The binder covers a surface of the nucleoside-triphosphatase AYL30_004090, from the TACK group, made of two largely hydrophobic strands and the helices and charged loops around them. It lays a strand of its own between those two, with a helix on either side along its chain.

Target sequence: MPGSGKTTVMLRVAERVKAEGFKVGGMVTREVRRGGVRVGFEVSDLATGEAGVLARVGEGSGPRVGKYRVNLSDLESVGVEAVNRALREADVVFIDEVGPMELYSRRFRQVVLEASRSGKPLVATVHYRVKDQLIERLKAEEGSLLLEVRPESREKACESLASEVLKALKGLR

Starting binder: EEEEEDDDDDDDEEEKELRKSKERNAYLELAKRRGYDVSDLGVFIVKLPPLNGESSAALRRRAFRFFRRFIKEQIEEVEQ

The two are predicted to dock like this:
Amino acid sequence: MPGSGKTTVMLRVAERVKAEGFKVGGMVTREVRRGGVRVGFEVSDLATGEAGVLARVGEGSGPRVGKYRVNLSDLESVGVEAVNRALREADVVFIDEVGPMELYSRRFRQVVLEASRSGKPLVATVHYRVKDQLIERLKAEEGSLLLEVRPESREKACESLASEVLKALKGLR
Amino acid sequence: EEEEEDDDDDDDEEEKELRKSKERNAYLELAKRRGYDVSDLGVFIVKLPPLNGESSAALRRRAFRFFRRFIKEQIEEVEQ
């Protein structure tokens, strides 16, 4: 059933890192439902809580992904700005999600590459069906890892990932 | 740039990437055998930065050790 996805693991990692006294930041997405029916997606800033529309069913001038129209303006003013803020103010950067909606934004593509090269740990969720040159570039960078997590093992995955991020932040080894 | 005659680093890196791919594929295949829908798997890219003074080779070794441990733990959880 739902509720065991990548976002949950990422947020738990962020909570554990924050509990150790490090600053966390970045962008997060979530479903928006009306009467049990998914009608869109929200993008928000992990550090400030500011939110906007990533995509919504119906009318709009943005790119179409499935039945949704992408709101590039909100993606950039909330989501990209959240990553920019994390690059200025956080110790570790989180990005949820590098996916087909977000990849329509050139500014989003640019800020993801900046984050990956920032000298800060980056934890990004990736849509598994996306085939995009950005993803291949990220996978090819030194220190980059593609990790896959089953919902039943998400707690162990969270523990292991948080531990490794914390080691990097503390400079252990 | 001249290619090294020893070629140990290039061969080792290619071998390490192949091992990572095989371990990942084994995890996915085990999940399929247990009846799990592979579309439920979360996918992450994690970038570990070099530590102060850490060489490229040391960073690659550190990342590879973490990757192997992470995958081993995932496989062990599924085999329960």
């Amino acid at each position: 059933m739902p509720g065991s996805g990548k976002t949950t693991v990422m947020l738990r990692v962020a909570e554990r890192v924050k509990a150790e006294g490090f600053k966390v930041g970045g962008m997060v997405t979530r479903e928006v439902r009306r009467g049990g029916v998914r009608v869109g997606f929200e993008v928000s800033d992990l550090a400030t809580g500011e939110a906007g529309v990533l995509a919504r069913v119906g009318e709009g001038s943005g790119p179409r992904v499935g039945k949704y129209r992408v709101n590039l303006s909100d993606l950039e003013s909330v989501g990209v700005e959240a990553v920019n803020r994390a690059l200025r103010e956080a110790d570790v950067v989180f990005i949820d999600e590098v996916g087909p909606m977000e990849l329509y934004s050139r500014r989003f593509r640019q800020v993801v590459l900046e984050a990956s090269r920032s000298g800060k740990p980056l934890v990004a969720t990736v849509h598994y069906r996306v085939k995009d040159q950005l993803i291949e570039r990220l996978k090819a960078e030194e220190g980059s890892l593609l990790l896959e997590v089953r919902p039943e093992s998400r707690e162990k995955a969270c523990e292991s990932l948080a531990s490794e991020v914390l080691k990097a932040l503390k400079g252990l080894r | 740039e001249e290619e090294e005659e020893d070629d140990d680093d290039d061969d080792d890196e290619e071998e390490k990437e192949l091992r990572k791919s095989k371990e990942r594929n084994a995890y996915l295949e085990l999940a399929k055998r247990r009846g799990y829908d592979v579309s439920d798997l979360g996918v992450f890219i994690v970038k570990l930065p070099p530590l102060n003074g850490e060489s490229s080779a040391a960073l690659r070794r550190r990342a590879f050790r973490f990757f192997r441990r992470f995958i081993k733990e995932q496989i062990e959880e599924v085999e329960q």

All structures and binding effects here are computed, and none has been measured. Each mutant is built on, and compared with, the template, meaning the best design so far. Replacements always refer to the binder.

## Mutant 1: V46->P

Once V46->P is made, the predicted interaction is severely undermined. In the binder's strand, V46 forms a backbone hydrogen bond with target L145 and rests against L147. With proline, no reliable pose emerges, probably because its ring removes the backbone NH and distorts the strand.

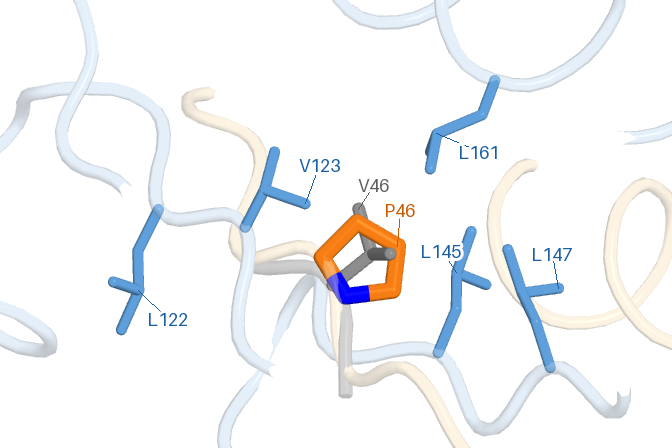
V46->P near target L145 and L147, with the old side chain gray, the new one orange and target residues blue. Only one of the repeated predictions is pictured each time, with dashes for its possible hydrogen bonds; the discussion ignores those that don't recur across predictions.

## Mutant 2: Y36->L and L51->M

The variant with Y36->L and L51->M, modelled with the target, seems a stronger binder and becomes the template. Both positions are in loops. L36 keeps the tyrosine's contact with target R150 but drops E152, while M51 trades target A168 for K167 and retains G171. Binder N52 gains a backbone hydrogen bond with G171 and touches L172. That extra anchoring may help, though neither replacement can be credited alone.

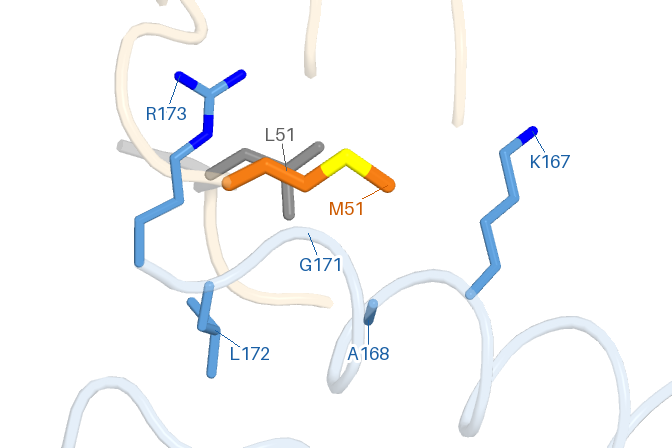
L51->M near target K167, A168 and G171.

## Mutant 3: A31->I

After A31->I, the binder is predicted to bind tighter, and this becomes the template. In the first helix, alanine only grazes target R150, whereas isoleucine lies against it. Arginine has a long hydrocarbon stem, which the larger side chain plausibly covers.

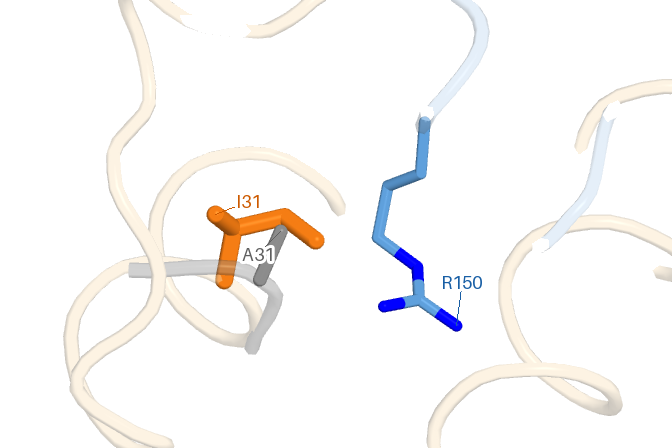
A31->I beside target R150.

## Mutant 4: K20->V and S56->T

With K20->V and S56->T, the binder is a weaker predicted hit, so the template stays. The first helix loses the lysine's faint contact with target S144 and L145. In the second helix, T56 touches target E142 but lacks serine's hydrogen bond to it. Losing that bond is a plausible, unisolated cause.

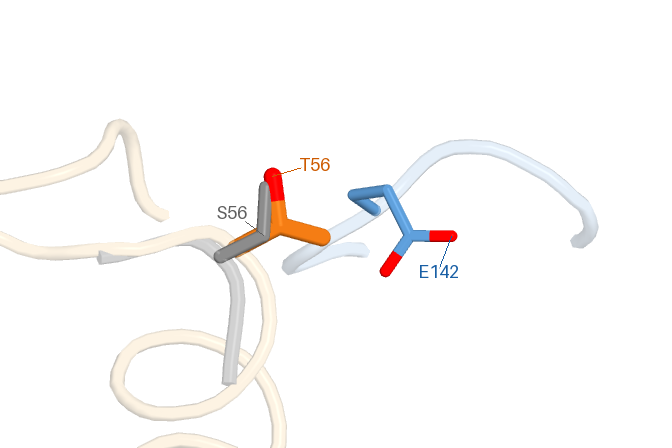
S56->T beside target E142.

## Mutant 5: V43->I and V46->M

The V43->I and V46->M pair spares predicted affinity, and the template is unchanged. Both strand positions keep their backbone bonds. I43 meets target V126, Y128 and L146 as valine does, and M46 reaches L147 and E164 besides L161. Larger hydrophobic residues seem to fit without adding anything.

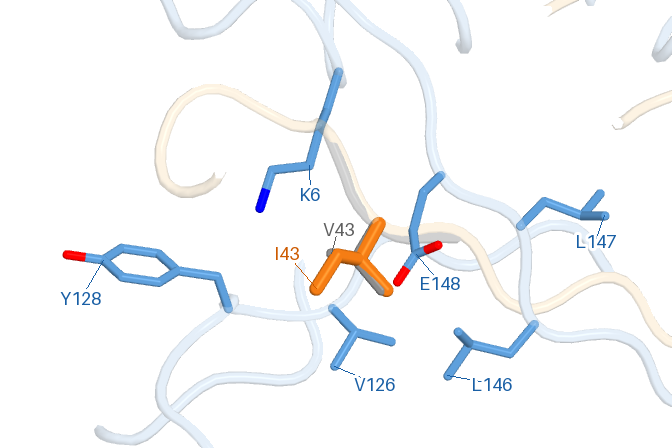
V43->I near target V126, Y128 and L146.

## Mutant 6: F67->Y and E77->A

Once F67->Y and E77->A are made in the second helix, the computed interaction is strengthened, and both are carried forward. Y67 extends the ring's contact from target L145 to L147, while A77 still touches S153. Elsewhere, binder Y27 hydrogen-bonds to the backbone of target E148 and meets R150, which also bonds to the backbone of binder D37. The gain may come from this wider settling as much as from either side chain.

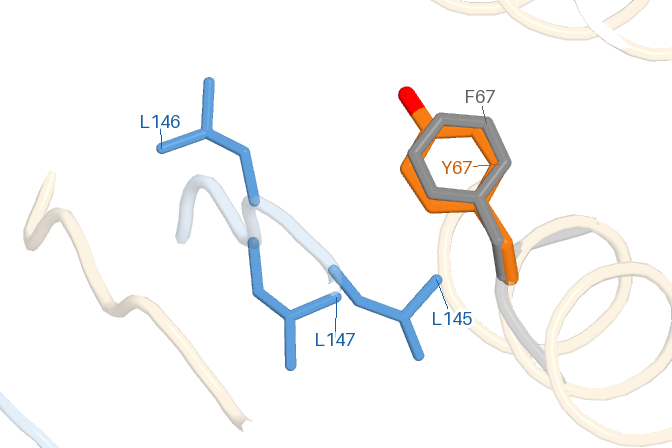
F67->Y near target L145 and L147.

## Mutant 7: R24->K and I45->V

Modelled in complex, the variant with R24->K and I45->V appears weaker and is set aside. K24, in the first helix, preserves the salt bridge with target E148. In the strand, V45 keeps target V126 and L138 but no longer reaches I135 or K139. An underfilled hydrophobic pocket is the likelier explanation, although the replacements are not separated.

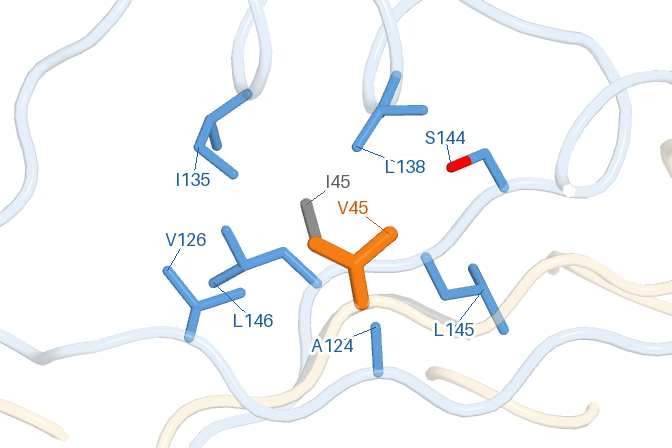
I45->V near target V126, I135 and L138.

## Mutant 8: S39->A and M51->L

After the loop replacements S39->A and M51->L, the binder is expected to bind as before, and the template stands. A39 touches target Y128 just as serine does, and L51 returns from target K167 to A168. This suggests that neither the hydroxyl nor the methionine is essential.

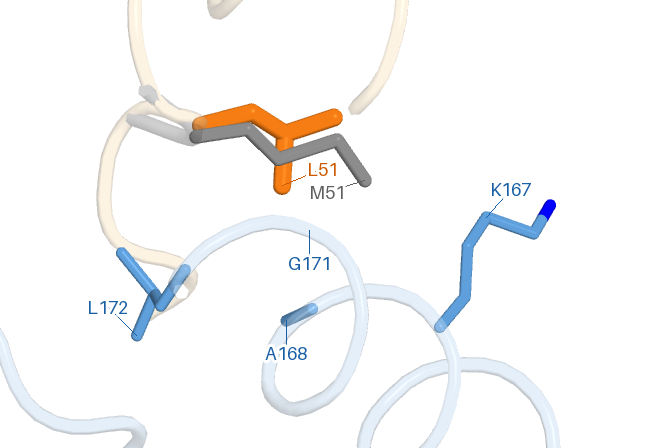
M51->L near target K167, A168 and G171.

## Mutant 9: P50->I

The binder with P50->I is a comparable predicted hit and is not adopted. Proline at this loop position only brushes target L172, and isoleucine only brushes L172 and E142. Its neighbours gain contacts with target A168, to no apparent benefit.

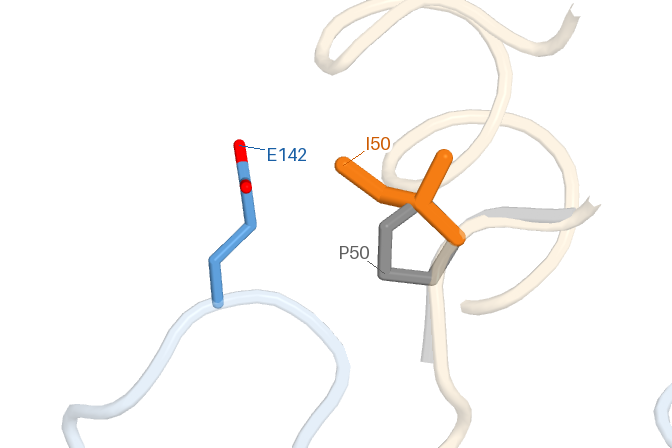
P50->I near target E142.

## Mutant 10: Y27->Q and A63->Y

Together, Y27->Q and A63->Y badly compromise predicted affinity and are dropped. In the first helix, Q27 gives up the tyrosine's hold on target E148 and R150, and the salt bridges from binder R24 and D40 to those residues disappear. In the second helix, Y63 adds target G143 to its L145 contact. The missing ring at 27 could explain the loss, as could crowding at 63.

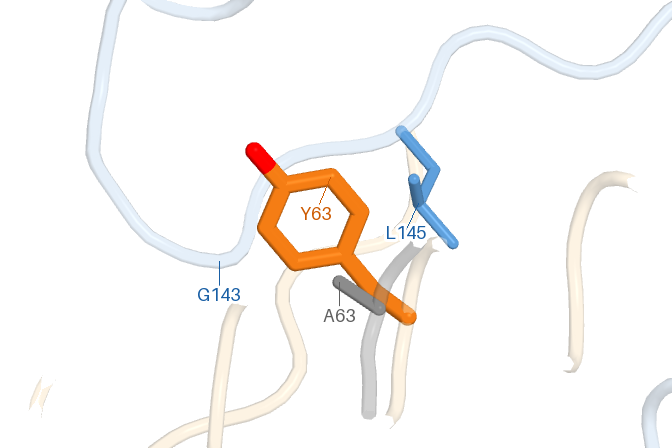
A63->Y near target G143 and L145.

## Mutant 11: V78->I

Once V78->I is made, the modelled interaction is preserved, and the template remains. At the end of the second helix, both side chains lean on target R150, so the extra carbon finds no new partner.

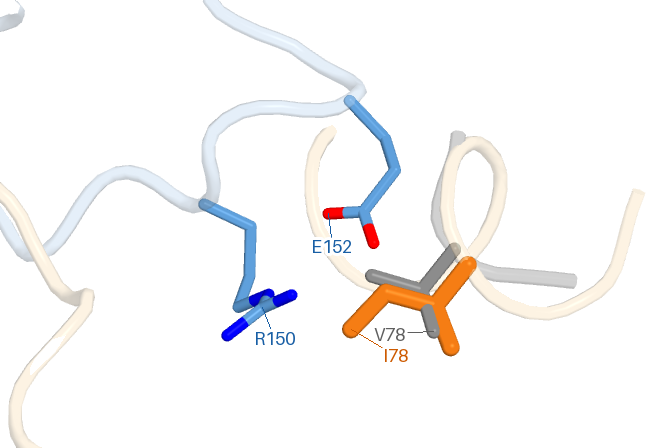
V78->I near target R150 and E152.

## Mutant 12: V46->I and E73->D

The variant with V46->I and E73->D seems no different in the model and is not kept. In the strand, I46 adds side-chain contact with target V123 and L145. In the second helix, the shorter D73 stays against target K156 but loses the hydrogen bond to S160. The effects may be small, or may cancel.

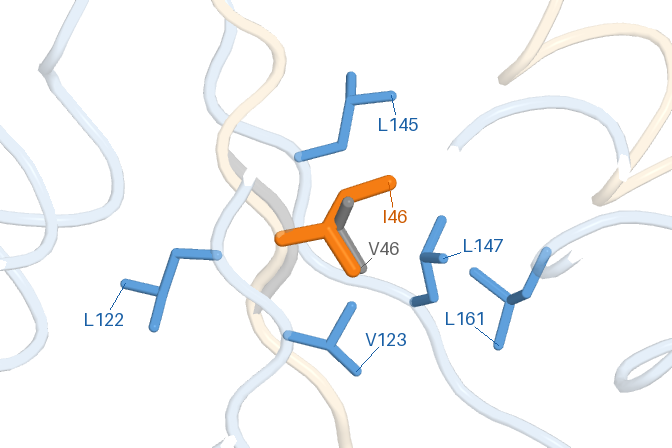
V46->I near target V123, L145, L147 and L161.

## Mutant 13: F44->M and V78->Y

After F44->M and V78->Y, the binder is predicted to bind far more loosely, and the template is retained. In the strand, methionine swaps the ring's contacts with target K6 and V149 for M10 and L161. Y78 still touches target R150, but binder Y27, D37 and D40 lose their interactions with it. Either a poorer fit at 44 or a bulky ring disturbing R150 could be responsible.

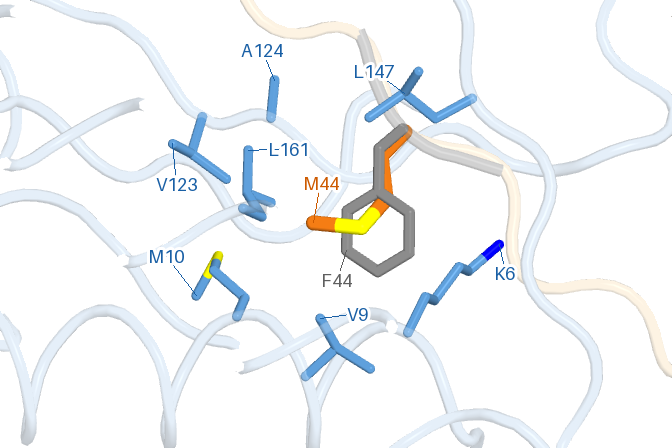
F44->M near target K6, V9, M10 and L161.

## Mutant 14: Y27->R

The binder with Y27->R is a weaker predicted hit and is discarded. Arginine finds no lasting partner where tyrosine holds target E148 and R150. Binder R24 and I31 also let go, while K32 now pairs with E148, suggesting that the first helix shifts. Since glutamine also fails to engage here, the ring and its hydroxyl probably help seat this helix.

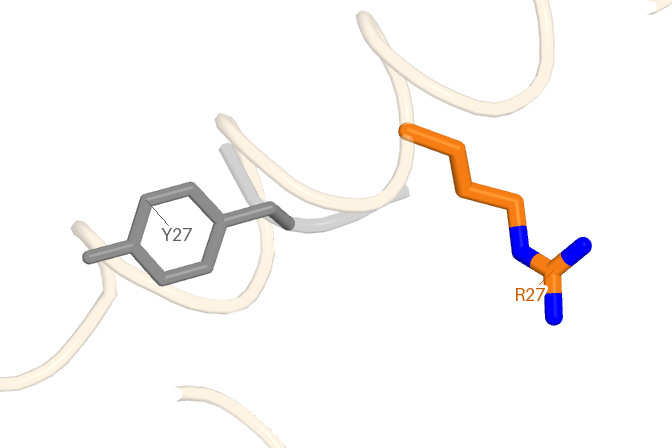
Y27->R, with the old binder laid onto the new pose and no target residue close enough to draw.

## Mutant 15: V43->L and Q74->Y

Combining V43->L and Q74->Y sharply reduces computed affinity, so neither is kept. L43 retains its strand contacts and adds target E148. In the second helix, Y74 abandons target V149 and the hydrogen bond to S153 for R150, which loses binder Y27 and I31. Tyrosine intruding on R150 is a reasonable suspect, but leucine is not cleared.

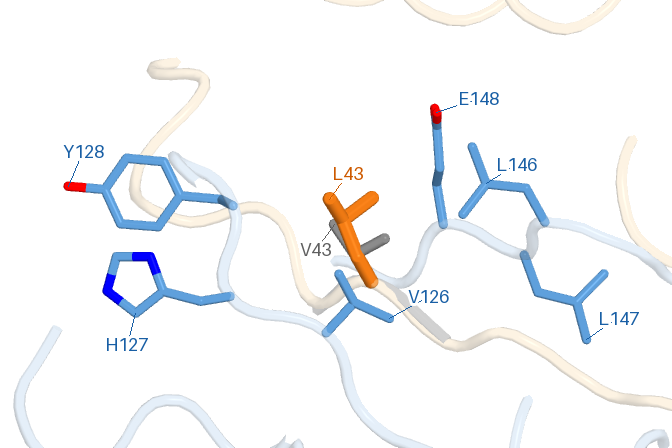
V43->L near target V126, Y128, L146 and E148.

## Mutant 16: V43->A

Once V43->A is made, the predicted interaction holds, and the template stays. Alanine keeps the backbone bond with target V126 but sheds the side-chain contacts with V126, Y128 and L146. Binder I45 also slips from target I135. Backbone pairing seems to be the main job of position 43.

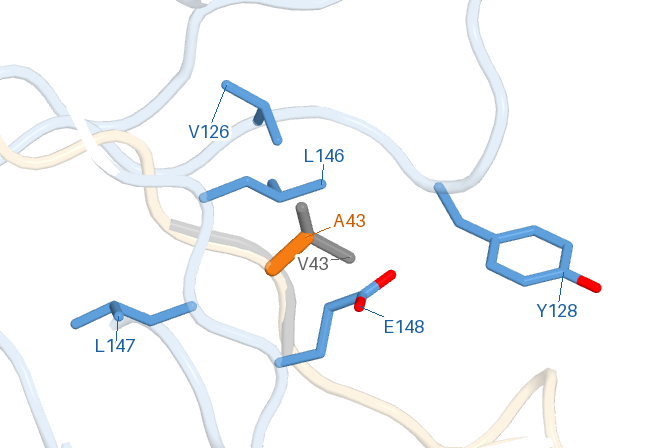
V43->A near target V126, Y128 and L146.

## Mutant 17: F44->Y

Modelled with the target, the F44->Y variant appears equivalent and is not adopted. Tyrosine keeps the strand's backbone bond and its contacts with target V9, T125 and V149, exchanging K6 for L147. The site apparently accepts either ring.

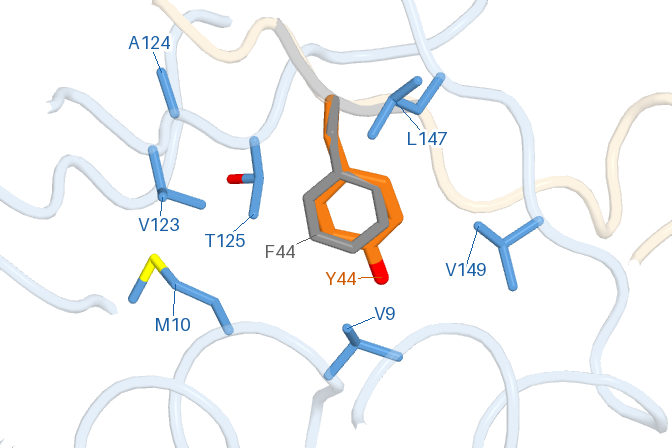
F44->Y near target V9, T125, L147 and V149.

## What the target wants

The best design is mutant 6, which carries Y36->L, L51->M, A31->I, F67->Y and E77->A and is predicted to bind far better than the start.

Final binder: EEEEEDDDDDDDEEEKELRKSKERNAYLELIKRRGLDVSDLGVFIVKLPPMNGESSAALRRRAFRFYRRFIKEQIEAVEQ

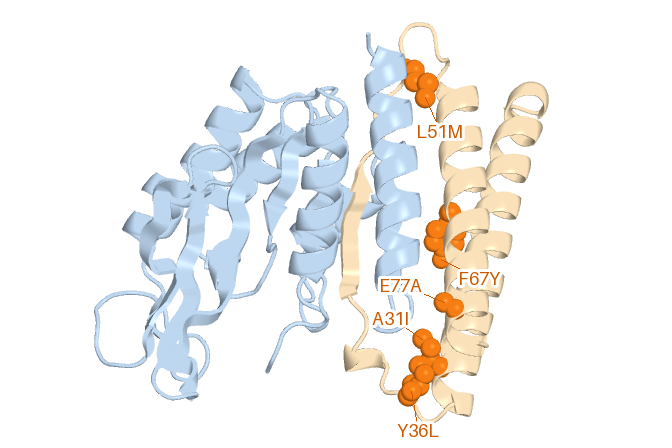
The final complex, with the target pale blue, the binder pale orange and side chains that differ from the start as orange spheres.

The predictions favor an unbroken binder strand from G42 to K47, paired with the backbones of both target strands. They favor an aromatic ring at 44, isoleucine at 45 and a hydrophobic residue at 46, where valine, isoleucine and methionine all fit but proline does not. Position 43 tolerates even alanine.

Around target E148 and R150, they favor Y27, a sizeable hydrophobic residue at 31, and the salt bridges from binder R24 and D40. In the second helix, the favored design sets F66, Y67 and F70 against the hydrophobic patch around target L145 and L147, with S56 and Q74 hydrogen-bonding to E142 and S153.

The predictions argue against replacing Y27 with a flexible polar residue. Tyrosine at 63, 74 or 78, methionine at 44, valine at 45 and threonine at 56 also deserve caution, although each appears only alongside another replacement. Above all, they favor leaving the strand pairing and the cluster around target R150 intact.